# A nanobody against an Immunity protein 30 domain: the interface, residue by residue

A tyrosine on a loop beside the target's helices is the landmark of this site, meeting the starting nanobody through both side-chain packing and hydrogen bonds to its backbone. The target is an Immunity protein 30 domain-containing protein from Bacillaceae.

Target sequence, possibly a single domain: MTRKLTKAQREFLANYSDFLVEVEASLQYVSECYIKDDHDIGDRLMKSVMAGLEPYNEENLTLQSIFHEDETALRQLKTFIEAARWAIEVESSFPSEEQRMRFLHETLMPRLKNWKGSVDRYAIELA

Starting nanobody: QLQLVESGGGLVQPGGSLRLSCEASGSISSIFLMAWYRQAPGKQRELVAWILPPGVTRYADSVKGRFTISRDNAKNTVYLQMNSLRPEDTAIYYCAALDLGPDSVRRHWGKGTPVTVSS

Predicted structure:
Amino acid sequence: MTRKLTKAQREFLANYSDFLVEVEASLQYVSECYIKDDHDIGDRLMKSVMAGLEPYNEENLTLQSIFHEDETALRQLKTFIEAARWAIEVESSFPSEEQRMRFLHETLMPRLKNWKGSVDRYAIELA
Amino acid sequence: QLQLVESGGGLVQPGGSLRLSCEASGSISSIFLMAWYRQAPGKQRELVAWILPPGVTRYADSVKGRFTISRDNAKNTVYLQMNSLRPEDTAIYYCAALDLGPDSVRRHWGKGTPVTVSS
Repeated sequence: MTRKLTKAQREFLANYSDFLVEVEASLQYVSECYIKDDHDIGDRLMKSVMAGLEPYNEENLTLQSIFHEDETALRQLKTFIEAARWAIEVESSFPSEEQRMRFLHETLMPRLKNWKGSVDRYAIELA
Repeated sequence: QLQLVESGGGLVQPGGSLRLSCEASGSISSIFLMAWYRQAPGKQRELVAWILPPGVTRYADSVKGRFTISRDNAKNTVYLQMNSLRPEDTAIYYCAALDLGPDSVRRHWGKGTPVTVSS
């Protein structure tokens, strides 16, 4: 039986989903920066965007209250935030452009997509 | 509560310049981005420019090279320097801010400032 979210939970989730859209767009822009060899700009943007996500980690009380019985969604959150933490230290974690681009496209963006999928499912199905 | 106040709009001739300001005040948790949007009569609101905390900027293709967004972090104020204005830039310009709190995500809009570019 699908449990209904409170009004506060629904409002948070809708706004959070919109924030994740901005995160996706920003990561596409990071990719463009790396393609243009603007690595300093790309790194600064990635770190800034990922730092904005830090409060909404696996210990966030609101996210826990929404997803507490959904082990798959909580795992997607945890793996995404782990990738975001590596991105904050991008220069040391991924010293070459190739490593940055592979991480961005093969790890960070897919994990964001998976987590956002769960967020959007809850926003739509429980609205 | 977060409040956004735009100023600096007005009437200007083609080729002219205007500088818009948007000051954020009130209950501010952590402003993640500030942006300018515009809406011409009968058209959808469109992104013009945004700026993130480290000073990284992004522009719509239609304004690149003519408009510059900047931020004064000490005043929580964002500016839009608009040069080489064209009649197509005529719109109501809106400031927006995405404010990230521990238990909230909030997008705020100003009331808008009109810009008219006409002979």

All structures and effects on binding described here are computed predictions, not laboratory measurements. Residues are numbered sequentially along each chain, not by an antibody scheme.

That tyrosine is the target's Tyr56, which CDR3 engages along with Asn15, Phe19 and Glu22. CDR1 also reaches target Phe19, while CDR2 lies against target Tyr29, Arg44 and Leu45. Each step mutates the baseline, the best nanobody so far.

## CDR3 and its neighbouring loops

Step 1, Leu100Val in CDR3, is predicted to be neutral, and the baseline stays. Leucine spans target Phe19, Gly52 and Tyr56, whereas the shorter valine reaches only Phe19. Binder Pro102 also loses its hydrogen bond to target Asn60. New contacts may compensate, including a salt bridge from binder Arg107 to target Asp18.

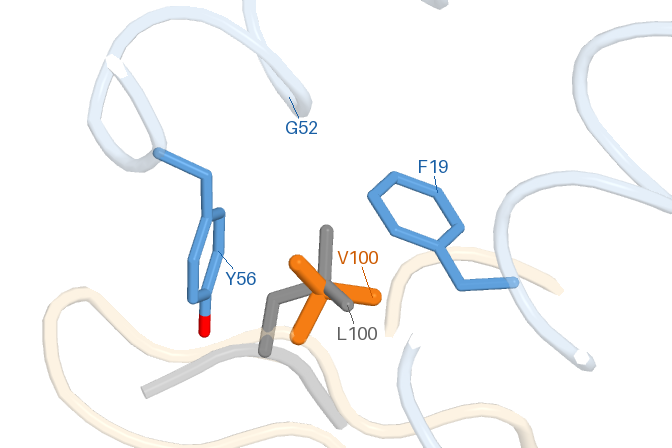
Leu100Val, with the old side chain gray, the new one orange, and target Phe19, Gly52 and Tyr56 blue. Each close-up shows one of several predicted models, with close polar atoms joined by dashes; the description keeps to bonds found in a majority of the models.

Step 2 pairs Phe32Met in CDR1 with Ser104Ile in CDR3, and the modelled interface deteriorates sharply. In the baseline, the phenylalanine lies against target Phe19, Val49 and Gly52, and the serine makes a backbone hydrogen bond to target Tyr56. The variant cannot be placed reliably, and neither mutation can be singled out.

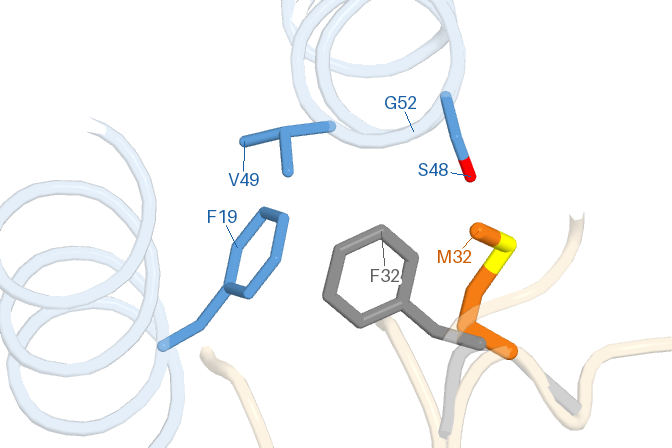
Phe32Met laid onto the baseline pose, beside target Phe19, Val49 and Gly52.

Step 3, Arg58Tyr in CDR2 with Leu100Glu, is expected to give a much weaker binder. The original residues rest on target Tyr29 and the target's Phe19 patch respectively, but the variant has no dependable pose. A carboxylate in that largely nonpolar patch is a plausible cost, although the tyrosine may contribute.

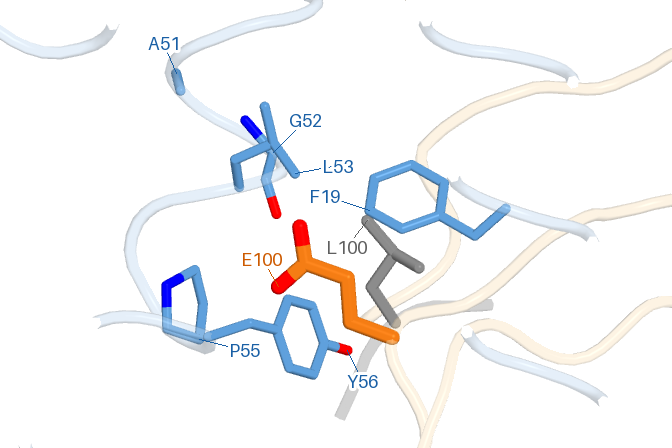
Leu100Glu superimposed on the baseline pose, near target Phe19, Gly52 and Tyr56.

Step 4 introduces Gly101Arg and Pro102Val, a pair predicted to be neutral and not carried forward. Both CDR3 positions keep their hydrogen bonds, to target Tyr56 and Asn60 respectively, though binder Thr57 loses its bond to target Tyr29. The retained bonds use the backbone, which probably explains why such different side chains are tolerated.

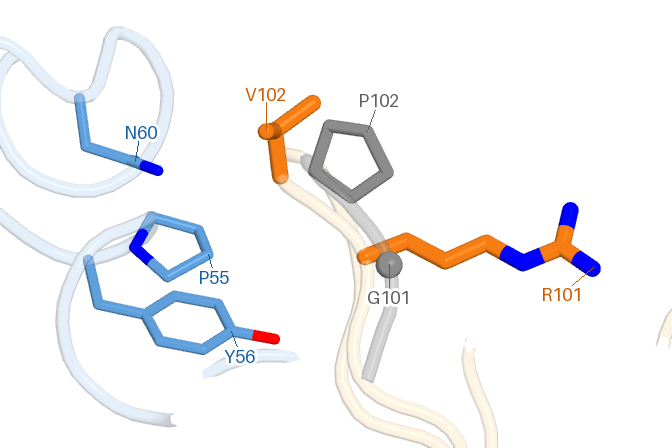
Gly101Arg and Pro102Val beside target Pro55, Tyr56 and Asn60.

## CDR2 along the target helices

Step 5, Arg58Ser, is predicted to be deleterious. Arginine lies against target Tyr29, while the serine variant settles into no trustworthy pose. Serine is probably too short to replace the surface that arginine offers the ring.

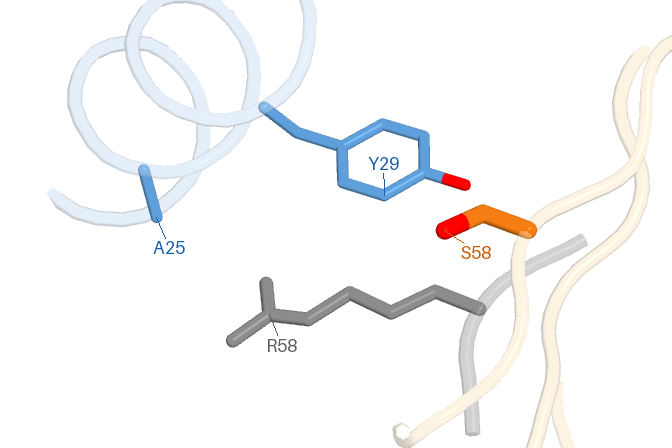
Arg58Ser near target Ala25 and Tyr29.

With Val56Leu in step 6, the modelled interface deteriorates. Leucine contacts target Arg44 and Leu45 just as valine does, but binder Leu52 leaves target Leu45, and binder Thr57 loses its backbone hydrogen bond to target Tyr29. The longer side chain may push its neighbours away.

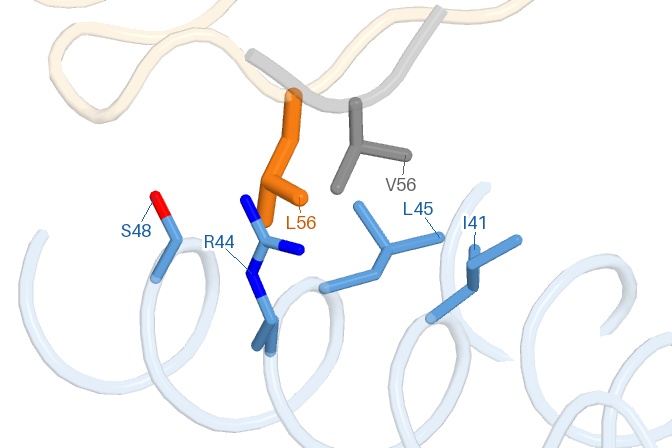
Val56Leu among target Ile41, Arg44, Leu45 and Ser48.

Step 7, Arg58Phe, is predicted to be beneficial and becomes the baseline. The ring keeps the contact with target Tyr29 and adds Ala25 and Ser26, while binder Trp50 comes to rest on target Glu22 and Ser26. A flat, uncharged side chain seems to suit this helix face. The gains apparently outweigh several losses, including the hydrogen bond from binder Thr57.

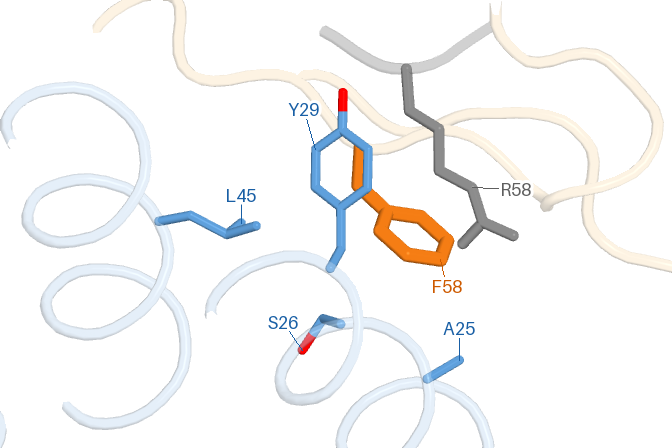
Arg58Phe with target Ala25, Ser26, Tyr29 and Leu45.

Step 8 combines Ser30Asn, Leu52Phe and Pro54Thr; the result is expected to be a much stronger binder, and all three are carried forward. Binder position 30, in CDR1, makes no lasting contact either way. In CDR2, leucine meets target Ser48, whereas phenylalanine covers Leu45 too. Threonine gives up proline's backbone hydrogen bond to target Arg44 and only grazes Ser48. Binder Phe58 also reaches target Leu45, so better burial of that leucine is a reasonable explanation, though no mutation is isolated.

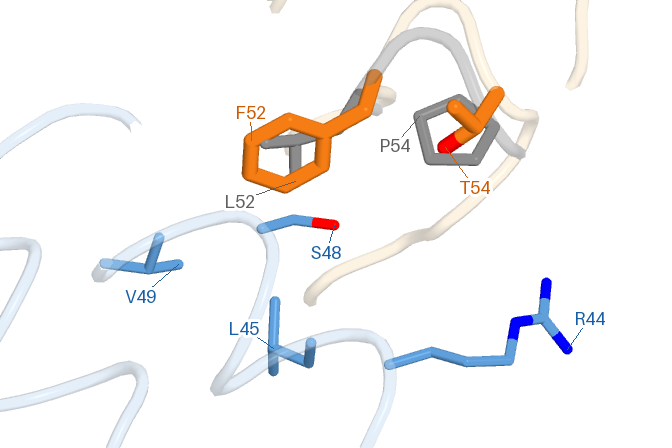
Leu52Phe and Pro54Thr beside target Arg44, Leu45, Ser48 and Val49.

Step 9, Phe58Val, is predicted to be strongly deleterious. Valine retains target Tyr29 and Leu45 but loses Ala25 and Ser26. The binder's framework residues Tyr37 and Leu47 also come away from target Glu22, and its Trp50 from target Phe19. Hydrophobicity without the ring's reach appears insufficient.

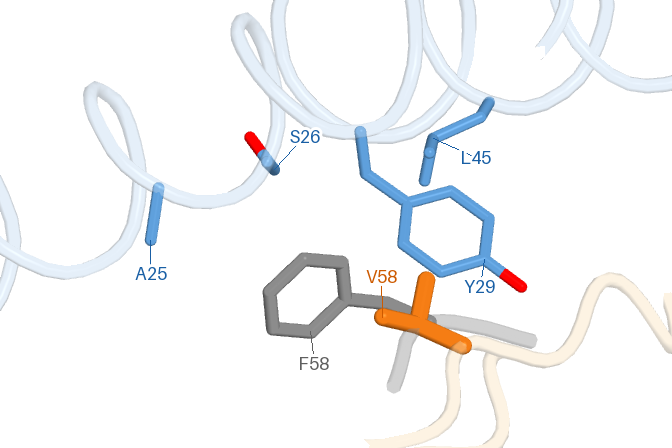
Phe58Val facing target Ala25, Ser26, Tyr29 and Leu45.

In step 10, Phe58Val comes with Leu98Ile in CDR3, and the modelled interface deteriorates greatly. Valine again misses target Ala25 and Ser26, while isoleucine preserves leucine's contact with target Phe19. Given step 9, losing the ring could account for the result by itself.

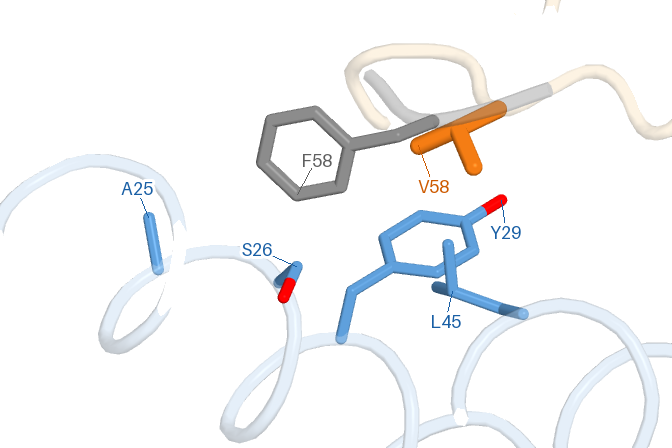
The Phe58Val mutation of this pair, with target Ala25, Ser26, Tyr29 and Leu45.

## The CDR2 patch and its margins

Step 11, Gly55Asp in CDR2 with Asp99Leu in CDR3, is expected to yield a stronger binder and becomes the baseline. The glycine only brushes target Arg44, and neither the old aspartate nor the new residues hold a steady contact. Elsewhere, binder Trp50 gains a hydrogen bond to target Glu22, and binder Thr54 a backbone bond to target Arg44. The effect may be indirect, through loop shape, and cannot be assigned to either mutation.

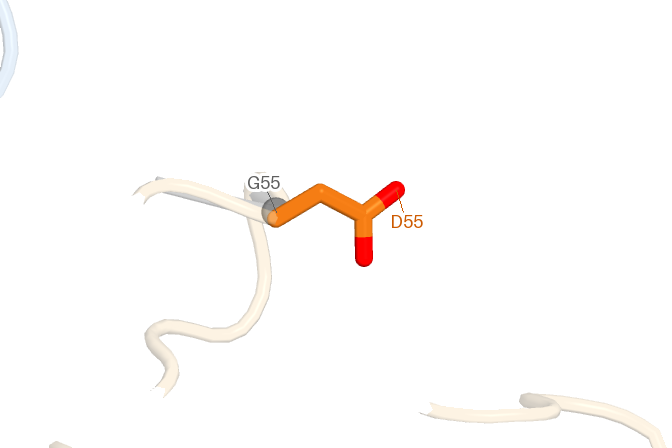
Gly55Asp, with no target residue close enough to draw.

Phe52Leu and Phe58Lys, in step 12, are together predicted to be highly deleterious. Leucine only skims target Leu45 and Ser48, where phenylalanine rests on Ser48. Lysine keeps target Tyr29 but loses Ala25, Ser26 and Leu45. Both mutations remove aromatic surface, so they may share the cost.

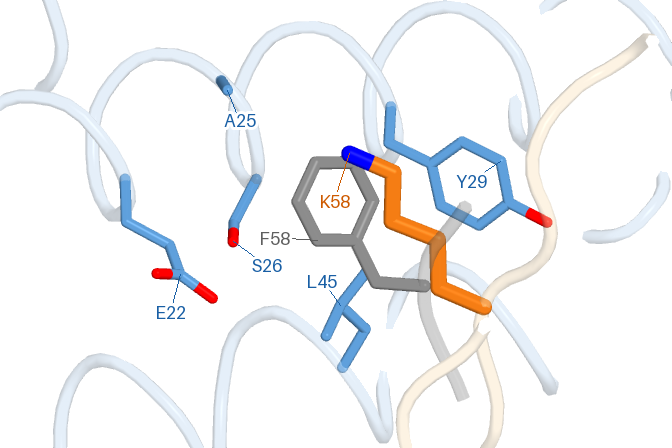
Phe58Lys near target Glu22, Ala25, Ser26, Tyr29 and Leu45.

Step 13, Tyr59Leu, leaves the modelled interface about as good as before and is not adopted. Tyrosine leans on target Tyr29, which leucine hardly reaches. This CDR2 contact therefore seems to contribute little.

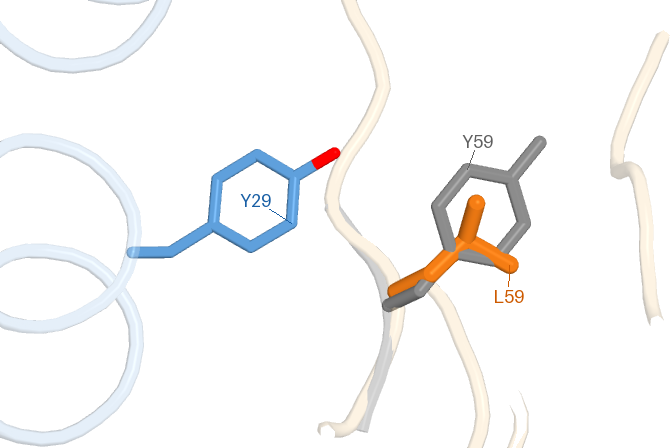
Tyr59Leu beside target Tyr29.

Step 14, the reversion Phe58Arg, is expected to make a far weaker binder. Arginine keeps only target Ala25 from the ring's patch. As in steps 9 and 12, binder Tyr37 and Leu47 lose target Glu22, and binder Trp50 loses target Phe19. This suggests that the ring helps seat the neighbouring face of the nanobody.

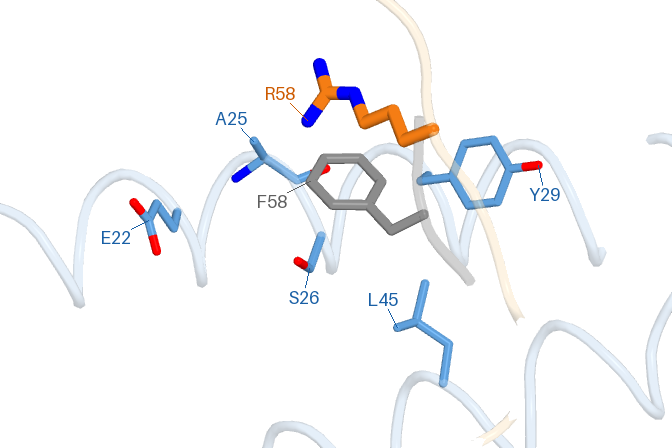
Phe58Arg with target Glu22, Ala25, Ser26, Tyr29 and Leu45.

## CDR3 and CDR2 around target Phe19 and Glu22

Step 15 makes Leu100Val, Asp103Glu and Val105Ile in CDR3, and the modelled interface deteriorates markedly. Valine at 100 loses target Gly52 and Tyr56, and the acidic residue at 103 remains peripheral. Isoleucine keeps the contacts of binder Val105 and adds target Phe19, yet the framework's packing against target Glu22 disappears. Leu100Val alone is predicted to be neutral in the starting design, so the cost may come from its companions, the combination or the altered baseline.

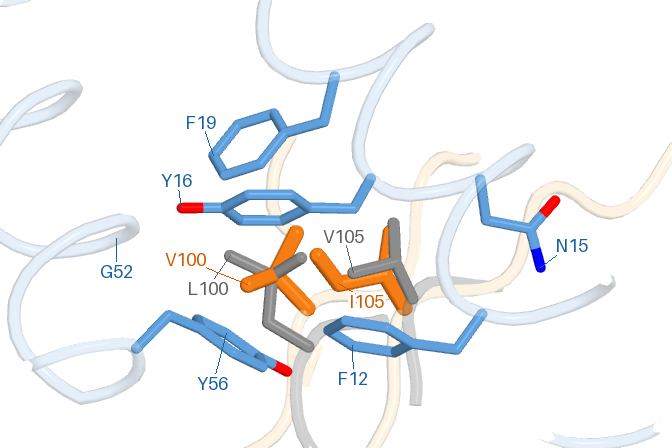
Val105Ile and Leu100Val among target Asn15, Tyr16, Phe19, Gly52 and Tyr56.

Step 16, Phe52Arg with Arg107Lys, is predicted to be severely deleterious. In the baseline, the phenylalanine rests on target Ser48 and binder Arg107 forms a salt bridge with target Glu22. A charge replacing the ring, or lysine's shorter reach, could be responsible, but there is no reliable pose to distinguish them.

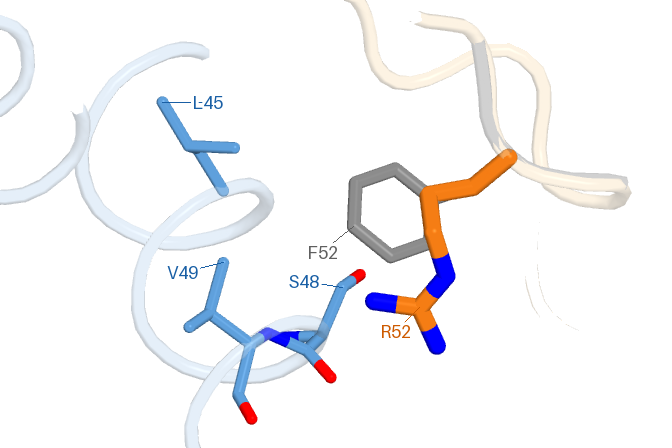
Phe52Arg overlaid on the baseline pose, near target Leu45, Ser48 and Val49.

From Trp50Leu and Asp103Leu in step 17, a much weaker binder is expected. Tryptophan spans target Phe19, Glu22, Ser26 and Val49 and hydrogen-bonds to Glu22, whereas leucine there holds no stable contact. Binder Leu103 gains a backbone hydrogen bond to target Thr62. Losing the broad indole and its donor is the likelier cause, although it is not tested alone.

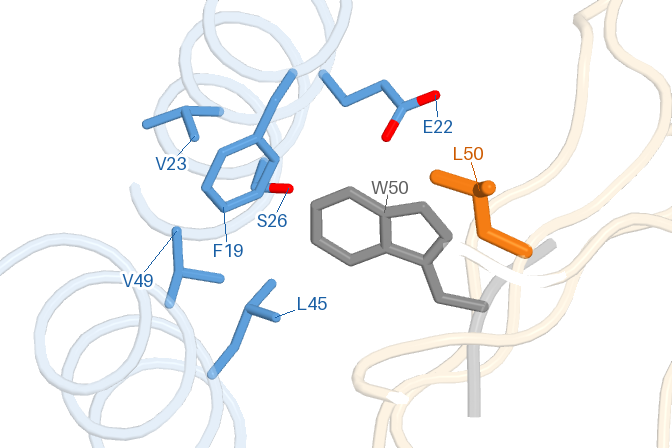
Trp50Leu with target Phe19, Glu22, Ser26 and Val49.

## The whole interface

The best design is the baseline from step 11, predicted to be a much stronger binder than the start, with a confidently modelled interface. It carries Ser30Asn, Leu52Phe, Pro54Thr, Gly55Asp, Arg58Phe and Asp99Leu.

Final nanobody: QLQLVESGGGLVQPGGSLRLSCEASGSISNIFLMAWYRQAPGKQRELVAWIFPTDVTFYADSVKGRFTISRDNAKNTVYLQMNSLRPEDTAIYYCAALLLGPDSVRRHWGKGTPVTVSS

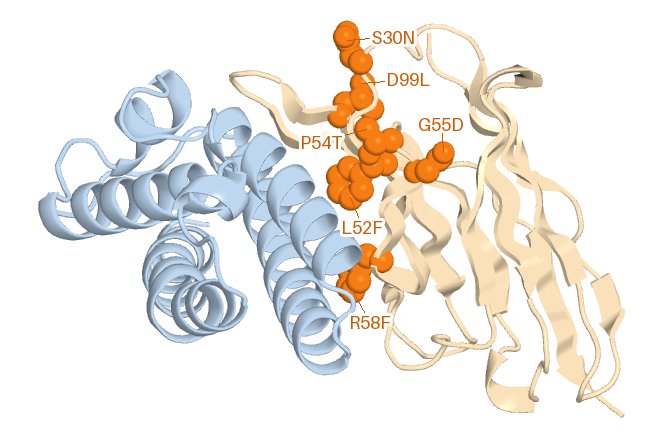
The final complex, with the target pale blue, the binder pale orange and side chains that differ from the start as orange spheres.

The predictions most clearly favor phenylalanine at binder position 58, covering target Ala25, Ser26, Tyr29 and Leu45. On evidence from combined mutations, they also favor tryptophan at 50 and phenylalanine at 52, completing an aromatic CDR2 surface. Target Glu22 takes polar partners in binder Trp50, Tyr37 and Arg107, and several poorly rated variants lose the framework packing around it.

In CDR3, the favored design sets nonpolar Leu98 and Leu100 against target Phe19, and Val105 against target Tyr16 and Tyr56. Backbone hydrogen bonds hold the loop to target Asn15, Tyr56 and Asn60. Binder positions 101 and 102 appear to leave room for variation, as does 59 in CDR2.

The predictions argue against serine, valine or a positive charge at binder position 58, while tyrosine there remains unresolved. They also disfavor enlarging binder Val56 to leucine and, less certainly, placing a charge at 52 or 100 or removing the rings at 32, 50 and 52.